The target, a glycosyltransferase family 9 protein from Actinomycetes (possibly one domain of it): MSAAPRTLVVRLDSAGDVLLAGPAVRAVAAGSAYTALLCGPQGEQAARMLPGVDEVLVHDAPWVGLEPAAVSREETRRLLGDLAERRFDRALILVSYHQSPLPAALLLKLAGVGWTAADSEDYPGALLDLRHHRRPHRHEALAALDLAEDAGFALP

The starting design, a 93-residue minibinder: DEEDIEKMKKSFDKWKMIFKLILALLDDDDLDKDAKKMAEELFKLMEKSEKEFEEIFNDEEARDKFPEFMDEMDEEFSKIFDNNLKDLRKAFR

The predicted pose of the binder on its target:
């Protein structure tokens, strides 16, 4: 028998995007021993309002623009250290249709998270253990819940 | 058609952007020789992928092979990344 996982949910966009992750976060929390939400500064207040979140991690993610020249080694090391200290078993990365989950997936793997999931059609797909294919025309909140369900979680 | 060609190019452009991001993270004087070795391996894979993509993109009959090409490049990435991941984790701590 295995213990329930320590699970990270990543949602780095606006406060509205973070609030729309609520159903997915509830599903994750119901199946996890510990649930954290990683968000950007703009989403922090929304993240602290979501039920089921045991901890909010706030980082101004340097990869959001997919601009290699903007990468800060100091900020990256700080984020990796914070993530590694929590010893997450799984991570679900929630992105808008204009963003790739792969930079976040990279950093999660570097931080020691052994299992990552996201909606993605991007390469390299090897950064994701569950490379989930989003249903067409799916509302963002439902798409996030679909991902959580395919990752083995369920609303209580 | 023109939509399929644009989708193929966008997909490959994202692949290159992820490689450039990884290489930027590895460009750190404090990293040891294992991180530099991985960066060299990934740089060579990126160069190989660019050459082969140009061949596929410029040959209309070869374009049907794009999904297989990306899966092959993904497998090569996976081998390089997985083989070096433990050392990279240590280097960033």

The site centered on the target's Leu102, Pro103, Leu106, Lys109 and Leu110, together with its stretch from Asp122 to Leu127. The binder laid its first and third helices across this surface, and a loop reached the target's Arg73. All structures here were computed rather than measured, as was every verdict on whether binding rose, fell or held.

The first candidate changed the binder's Asp29 to His, and computed binding stayed about level. The aspartate, in the loop, had made no lasting contact, and the histidine only grazed the target's Arg73. The starting sequence remained the working design.

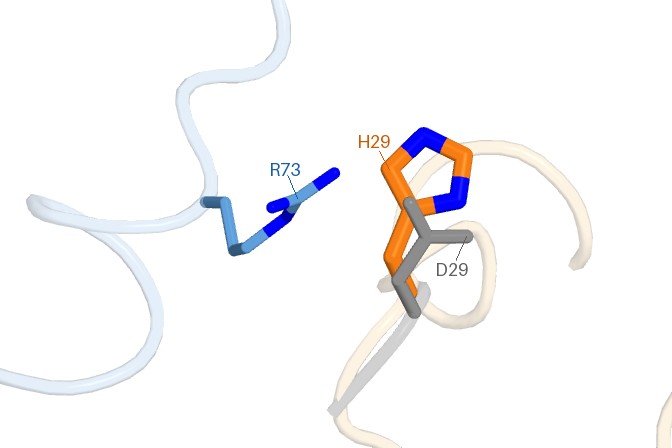
Asp29 to His near the target's Arg73, with the old side chain in gray, the new one in orange and target residues in blue. Throughout, dashed lines are the polar contacts of just the one model drawn; some don't hold up in repeat predictions, and the text doesn't count them.

Arg89 to Gln, in the third helix, was expected to enhance affinity. The arginine had hydrogen-bonded to the backbone of the target's Lys109 and rested against Leu110 and Gly112. Glutamine kept the bond and the Leu110 contact but let go of Gly112, while the binder's Lys20 left the target's Pro68. These losses do not explain a gain, though removing a positive charge near Lys109 may have helped. Gln89 joined the working design.

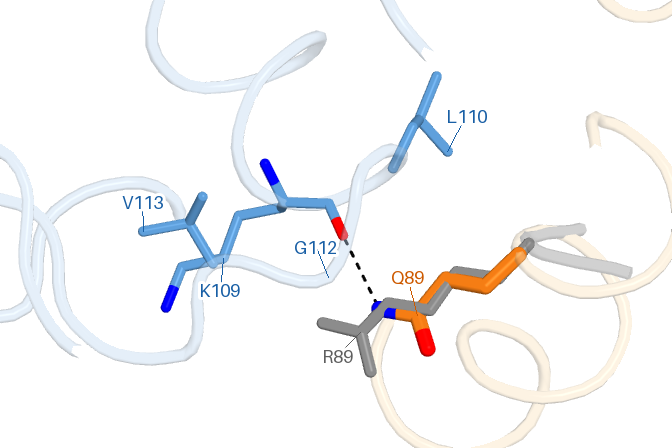
Arg89 to Gln, with the target's Lys109, Leu110, Gly112 and Val113.

With Leu85 to Ile, one turn back along that helix, computed binding went down. Both residues lay against the target's Lys109 and Leu110, so the contacts offer no explanation. Isoleucine branches closer to the backbone and may have fitted less comfortably. Leu85 stayed.

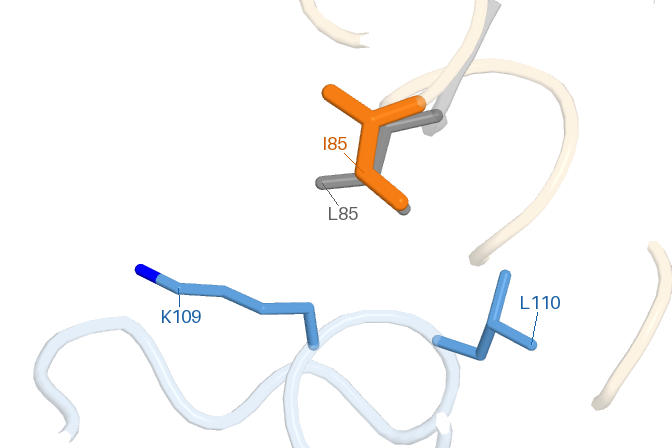
Leu85 to Ile beside the target's Lys109 and Leu110.

Phe77 to Val was expected to reduce affinity sharply. From the third helix, the ring had pressed against the target's Pro124 and Leu127. Valine held no stable contact, and the binder's Phe81 lost Leu127 too. The smaller side chain probably could not reach this nonpolar patch, and the substitution was dropped.

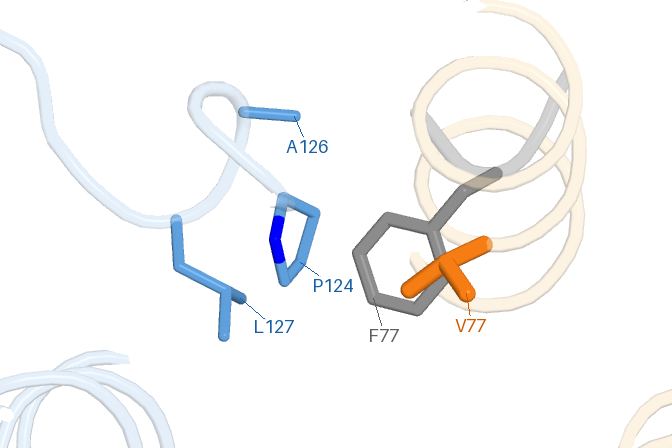
Phe77 to Val, with the target's Pro124, Ala126 and Leu127.

Changing Asp74 to Ser, also in the third helix, made little difference to computed binding. The aspartate had nestled against the target's Tyr123, Pro124 and Gly125, hydrogen-bonding to the backbone of Gly125 and Ala126. Serine merely brushed Tyr123 and Gly125.

New contacts in the first helix may have compensated. The binder's Ser11 bonded to the target's Asp122, Lys14 gave up packing on Asp122 and bonded to the His98 backbone, and Trp15 moved from Tyr123 and Pro124 to Leu102. The working design kept Asp74.

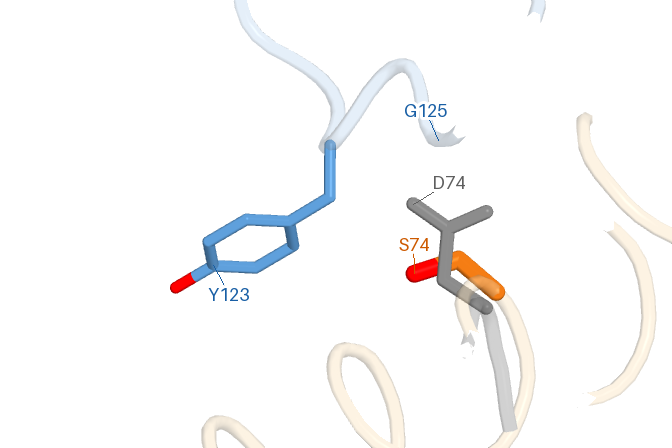
Asp74 to Ser near the target's Tyr123 and Gly125, with the old binder laid onto the new pose.

Nearby, Asp71 to Lys was expected to leave affinity much as it was. The aspartate's hydrogen bond to the target's Tyr123 gave way to a glancing touch. Since even a charge reversal was tolerated, that bond seemed to contribute little. Lysine was not adopted.

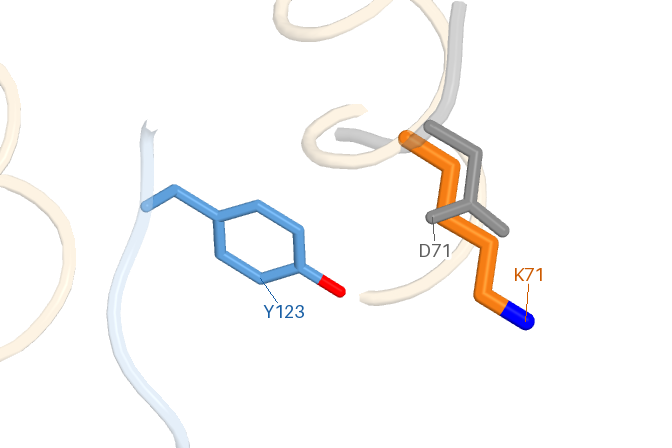
Asp71 to Lys beside the target's Tyr123.

Computed binding also held steady for Leu21 to Ile in the first helix. Either side chain covered the target's Pro103 and Leu106, and the binder's Lys20 regained Pro68. This patch apparently accepted both shapes of an equally sized hydrophobic residue. Leu21 was retained.

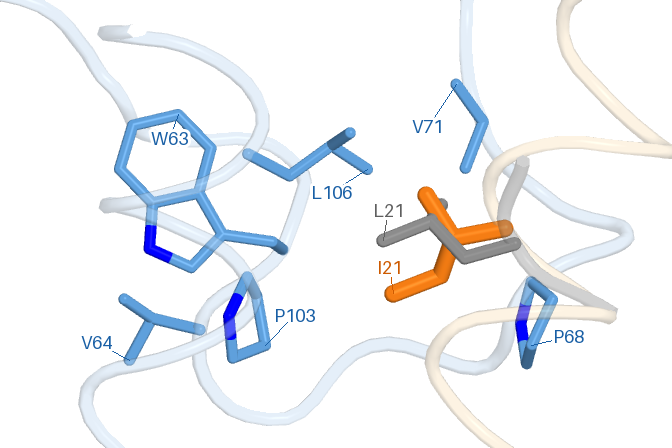
Leu21 to Ile, with target residues including Pro68, Val71, Pro103 and Leu106.

Asp28 to Glu, in the loop, brought no clear change in predicted affinity. Both acids leaned on the target's Arg73 and formed salt bridges with Arg73 and Arg77. Those long, flexible arginines could presumably meet the negative charge at either length. Asp28 stayed.

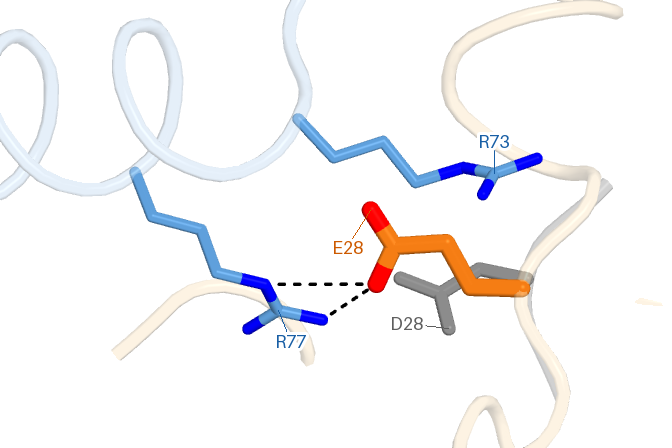
Asp28 to Glu, with the target's Arg73 and Arg77.

The next candidate paired Leu21 to Met with Leu25 to Tyr, and computed binding fell. Methionine kept the target's Pro103 but lost Leu106. Leu25 had only skimmed its surroundings, whereas tyrosine settled against the target's Val71, Thr76, Leu106 and Leu107. Meanwhile, the backbone of the binder's Asp27 lost its hydrogen bond to Arg73. The larger ring may have displaced the loop, but neither substitution could be blamed individually, and both were dropped.

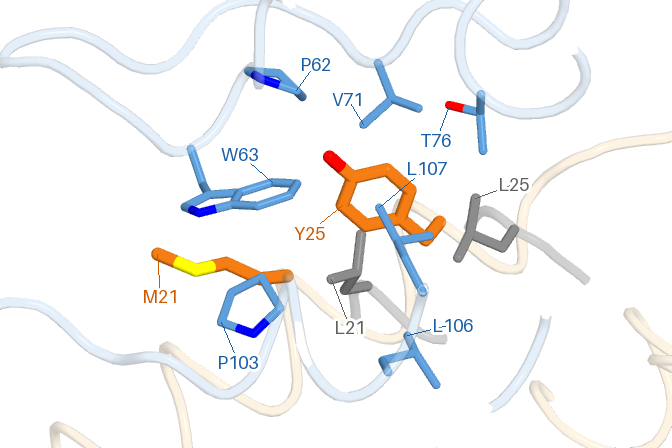
Leu25 to Tyr and Leu21 to Met, with target residues including Val71, Thr76, Pro103, Leu106 and Leu107.

Together, Asp71 to Thr and Leu85 to Met were expected to reduce affinity substantially. Threonine lost the hydrogen bond to the target's Tyr123, and methionine kept Lys109 while losing Leu110. Lysine at position 71 had shed the same bond harmlessly, which casts suspicion on Met85, although threonine is also a poorer helix former. Neither was carried forward.

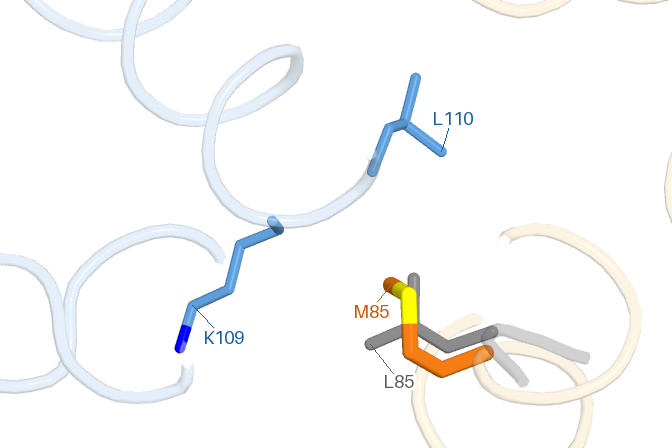
Leu85 to Met beside the target's Lys109 and Leu110.

When Asp82 to Phe was combined with Phe92 to Leu, both in the third helix, computed binding went up. Asp82 had had no regular partner, but the new ring lay against the target's Lys109 and Ala126. At position 92, leucine exchanged the target's Arg77 and Leu80 for Leu110. The binder's Phe81 also gained Leu110, while Leu85 lost Lys109.

A lysine's hydrocarbon stem makes a good surface for a ring, so fuller nonpolar coverage around Lys109 and Leu110 is a plausible reason for the gain. The credit belonged to the pair, and both entered the working design.

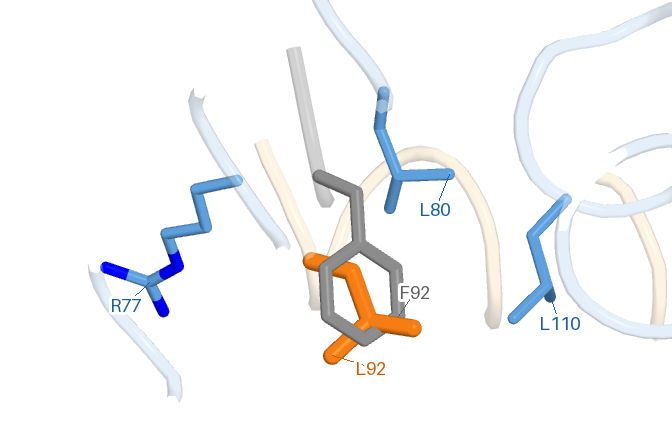
Phe92 to Leu, with the target's Arg77, Leu80 and Leu110.

Asp71 to Glu left predicted affinity essentially unchanged. Glutamate preserved the hydrogen bond to the target's Tyr123, packed against that residue and added a salt bridge to Arg131. Such ion pairs often gain little when water competes for both charges, as may have happened here. Asp71 remained.

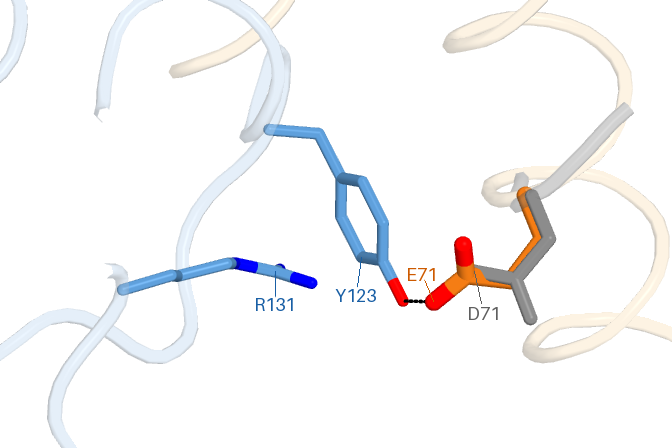
Asp71 to Glu, with the target's Tyr123 and Arg131.

For Lys14 to Tyr, in the first helix, computed binding came out about the same. Lysine had formed a salt bridge with the target's Asp122, while tyrosine lay against Gln99, Ser100 and Pro103 instead. The binder's Ser11 picked up Asp122, and Met17 gained Trp63 and Pro103. In the third helix, however, Asp74 loosened its hold on Gly125 and Ala126, and Phe77 lost Leu127. Gains and losses seemed to cancel, and Lys14 stayed.

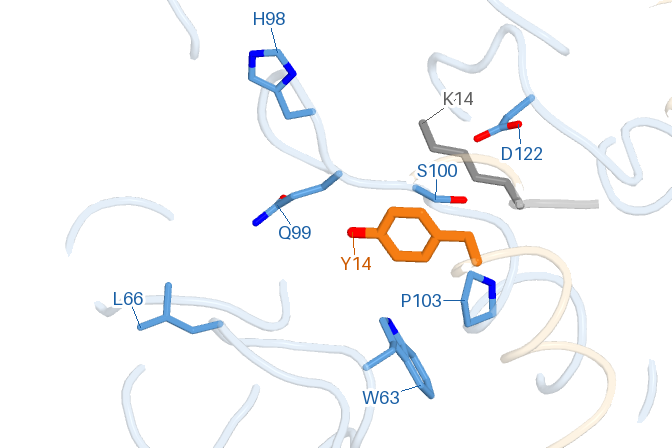
Lys14 to Tyr, with target residues including Gln99, Ser100, Pro103 and Asp122.

Ser11 to Leu along with Asp74 to Ser sent computed binding down steeply. Ser11 had just grazed the target's Tyr123, whereas leucine put a greasy side chain against charged Asp122. Ser74 kept Tyr123 and the Gly125 backbone bond but lost the bond to Ala126. The binder's Lys14 gained His98 and Ser100, Trp15 traded Tyr123 and Pro124 for Leu102, and Ile18 lost Pro124.

Ser74 alone had been tolerated in an earlier working design, possibly helped by Ser11 bonding to Asp122. Leucine cannot make that bond, so Leu11 or the combination was the likely trouble. Both were discarded.

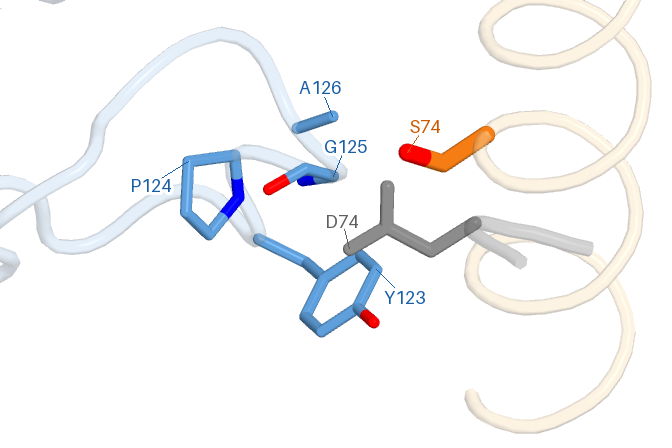
Asp74 to Ser, with the target's Tyr123, Pro124, Gly125 and Ala126.

Leu85 to Phe was expected to reduce affinity. The ring added the target's Lys109 to leucine's contact with Leu110, but the binder's Phe81 and Phe82 both lost Lys109. Gln89 also moved its hydrogen bond from the backbone of Lys109 to that of Leu110. The ring appeared to crowd its neighbors, and Leu85 was kept.

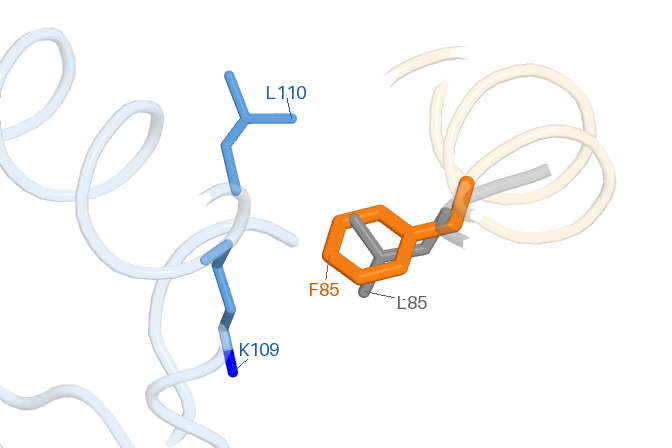
Leu85 to Phe beside the target's Lys109 and Leu110.

The best design overall carried Asp82 to Phe, Arg89 to Gln and Phe92 to Leu. It was predicted to bind far better than the start, with a confidently modelled interface.

Its sequence: DEEDIEKMKKSFDKWKMIFKLILALLDDDDLDKDAKKMAEELFKLMEKSEKEFEEIFNDEEARDKFPEFMDEMDEEFSKIFFNNLKDLQKALR

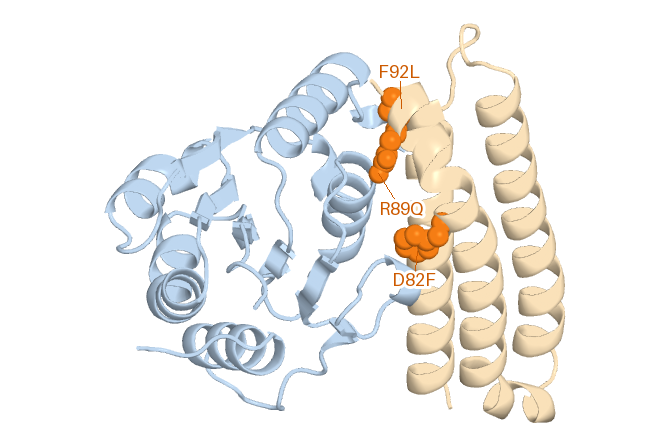
The whole final complex, with the target in pale blue, the binder in pale orange and side chains that differ from the start as orange spheres.

For this target, the predictions favored well-fitted nonpolar side chains along the binder's third helix. They called for a large residue like Phe77 over the target's Pro124 and Leu127, and for Phe81, Leu85, Leu88 and the Phe82 and Leu92 pair around its Lys109 and Leu110, with neutral Gln89 bonding to the backbone. In the first helix, Trp15, Ile18, Leu21 and Ile22 covered the target's Leu102, Pro103, Leu106 and Pro124, though only position 21 was varied, and it accepted isoleucine.

The polar contacts were more forgiving: either acid served at position 28, and positions 14, 29, 71 and 74 each tolerated a change. The predictions argued against shrinking Phe77 to valine or replacing Leu85, as well as against the pairings of Met21 with Tyr25, Thr71 with Met85, and Leu11 with Ser74.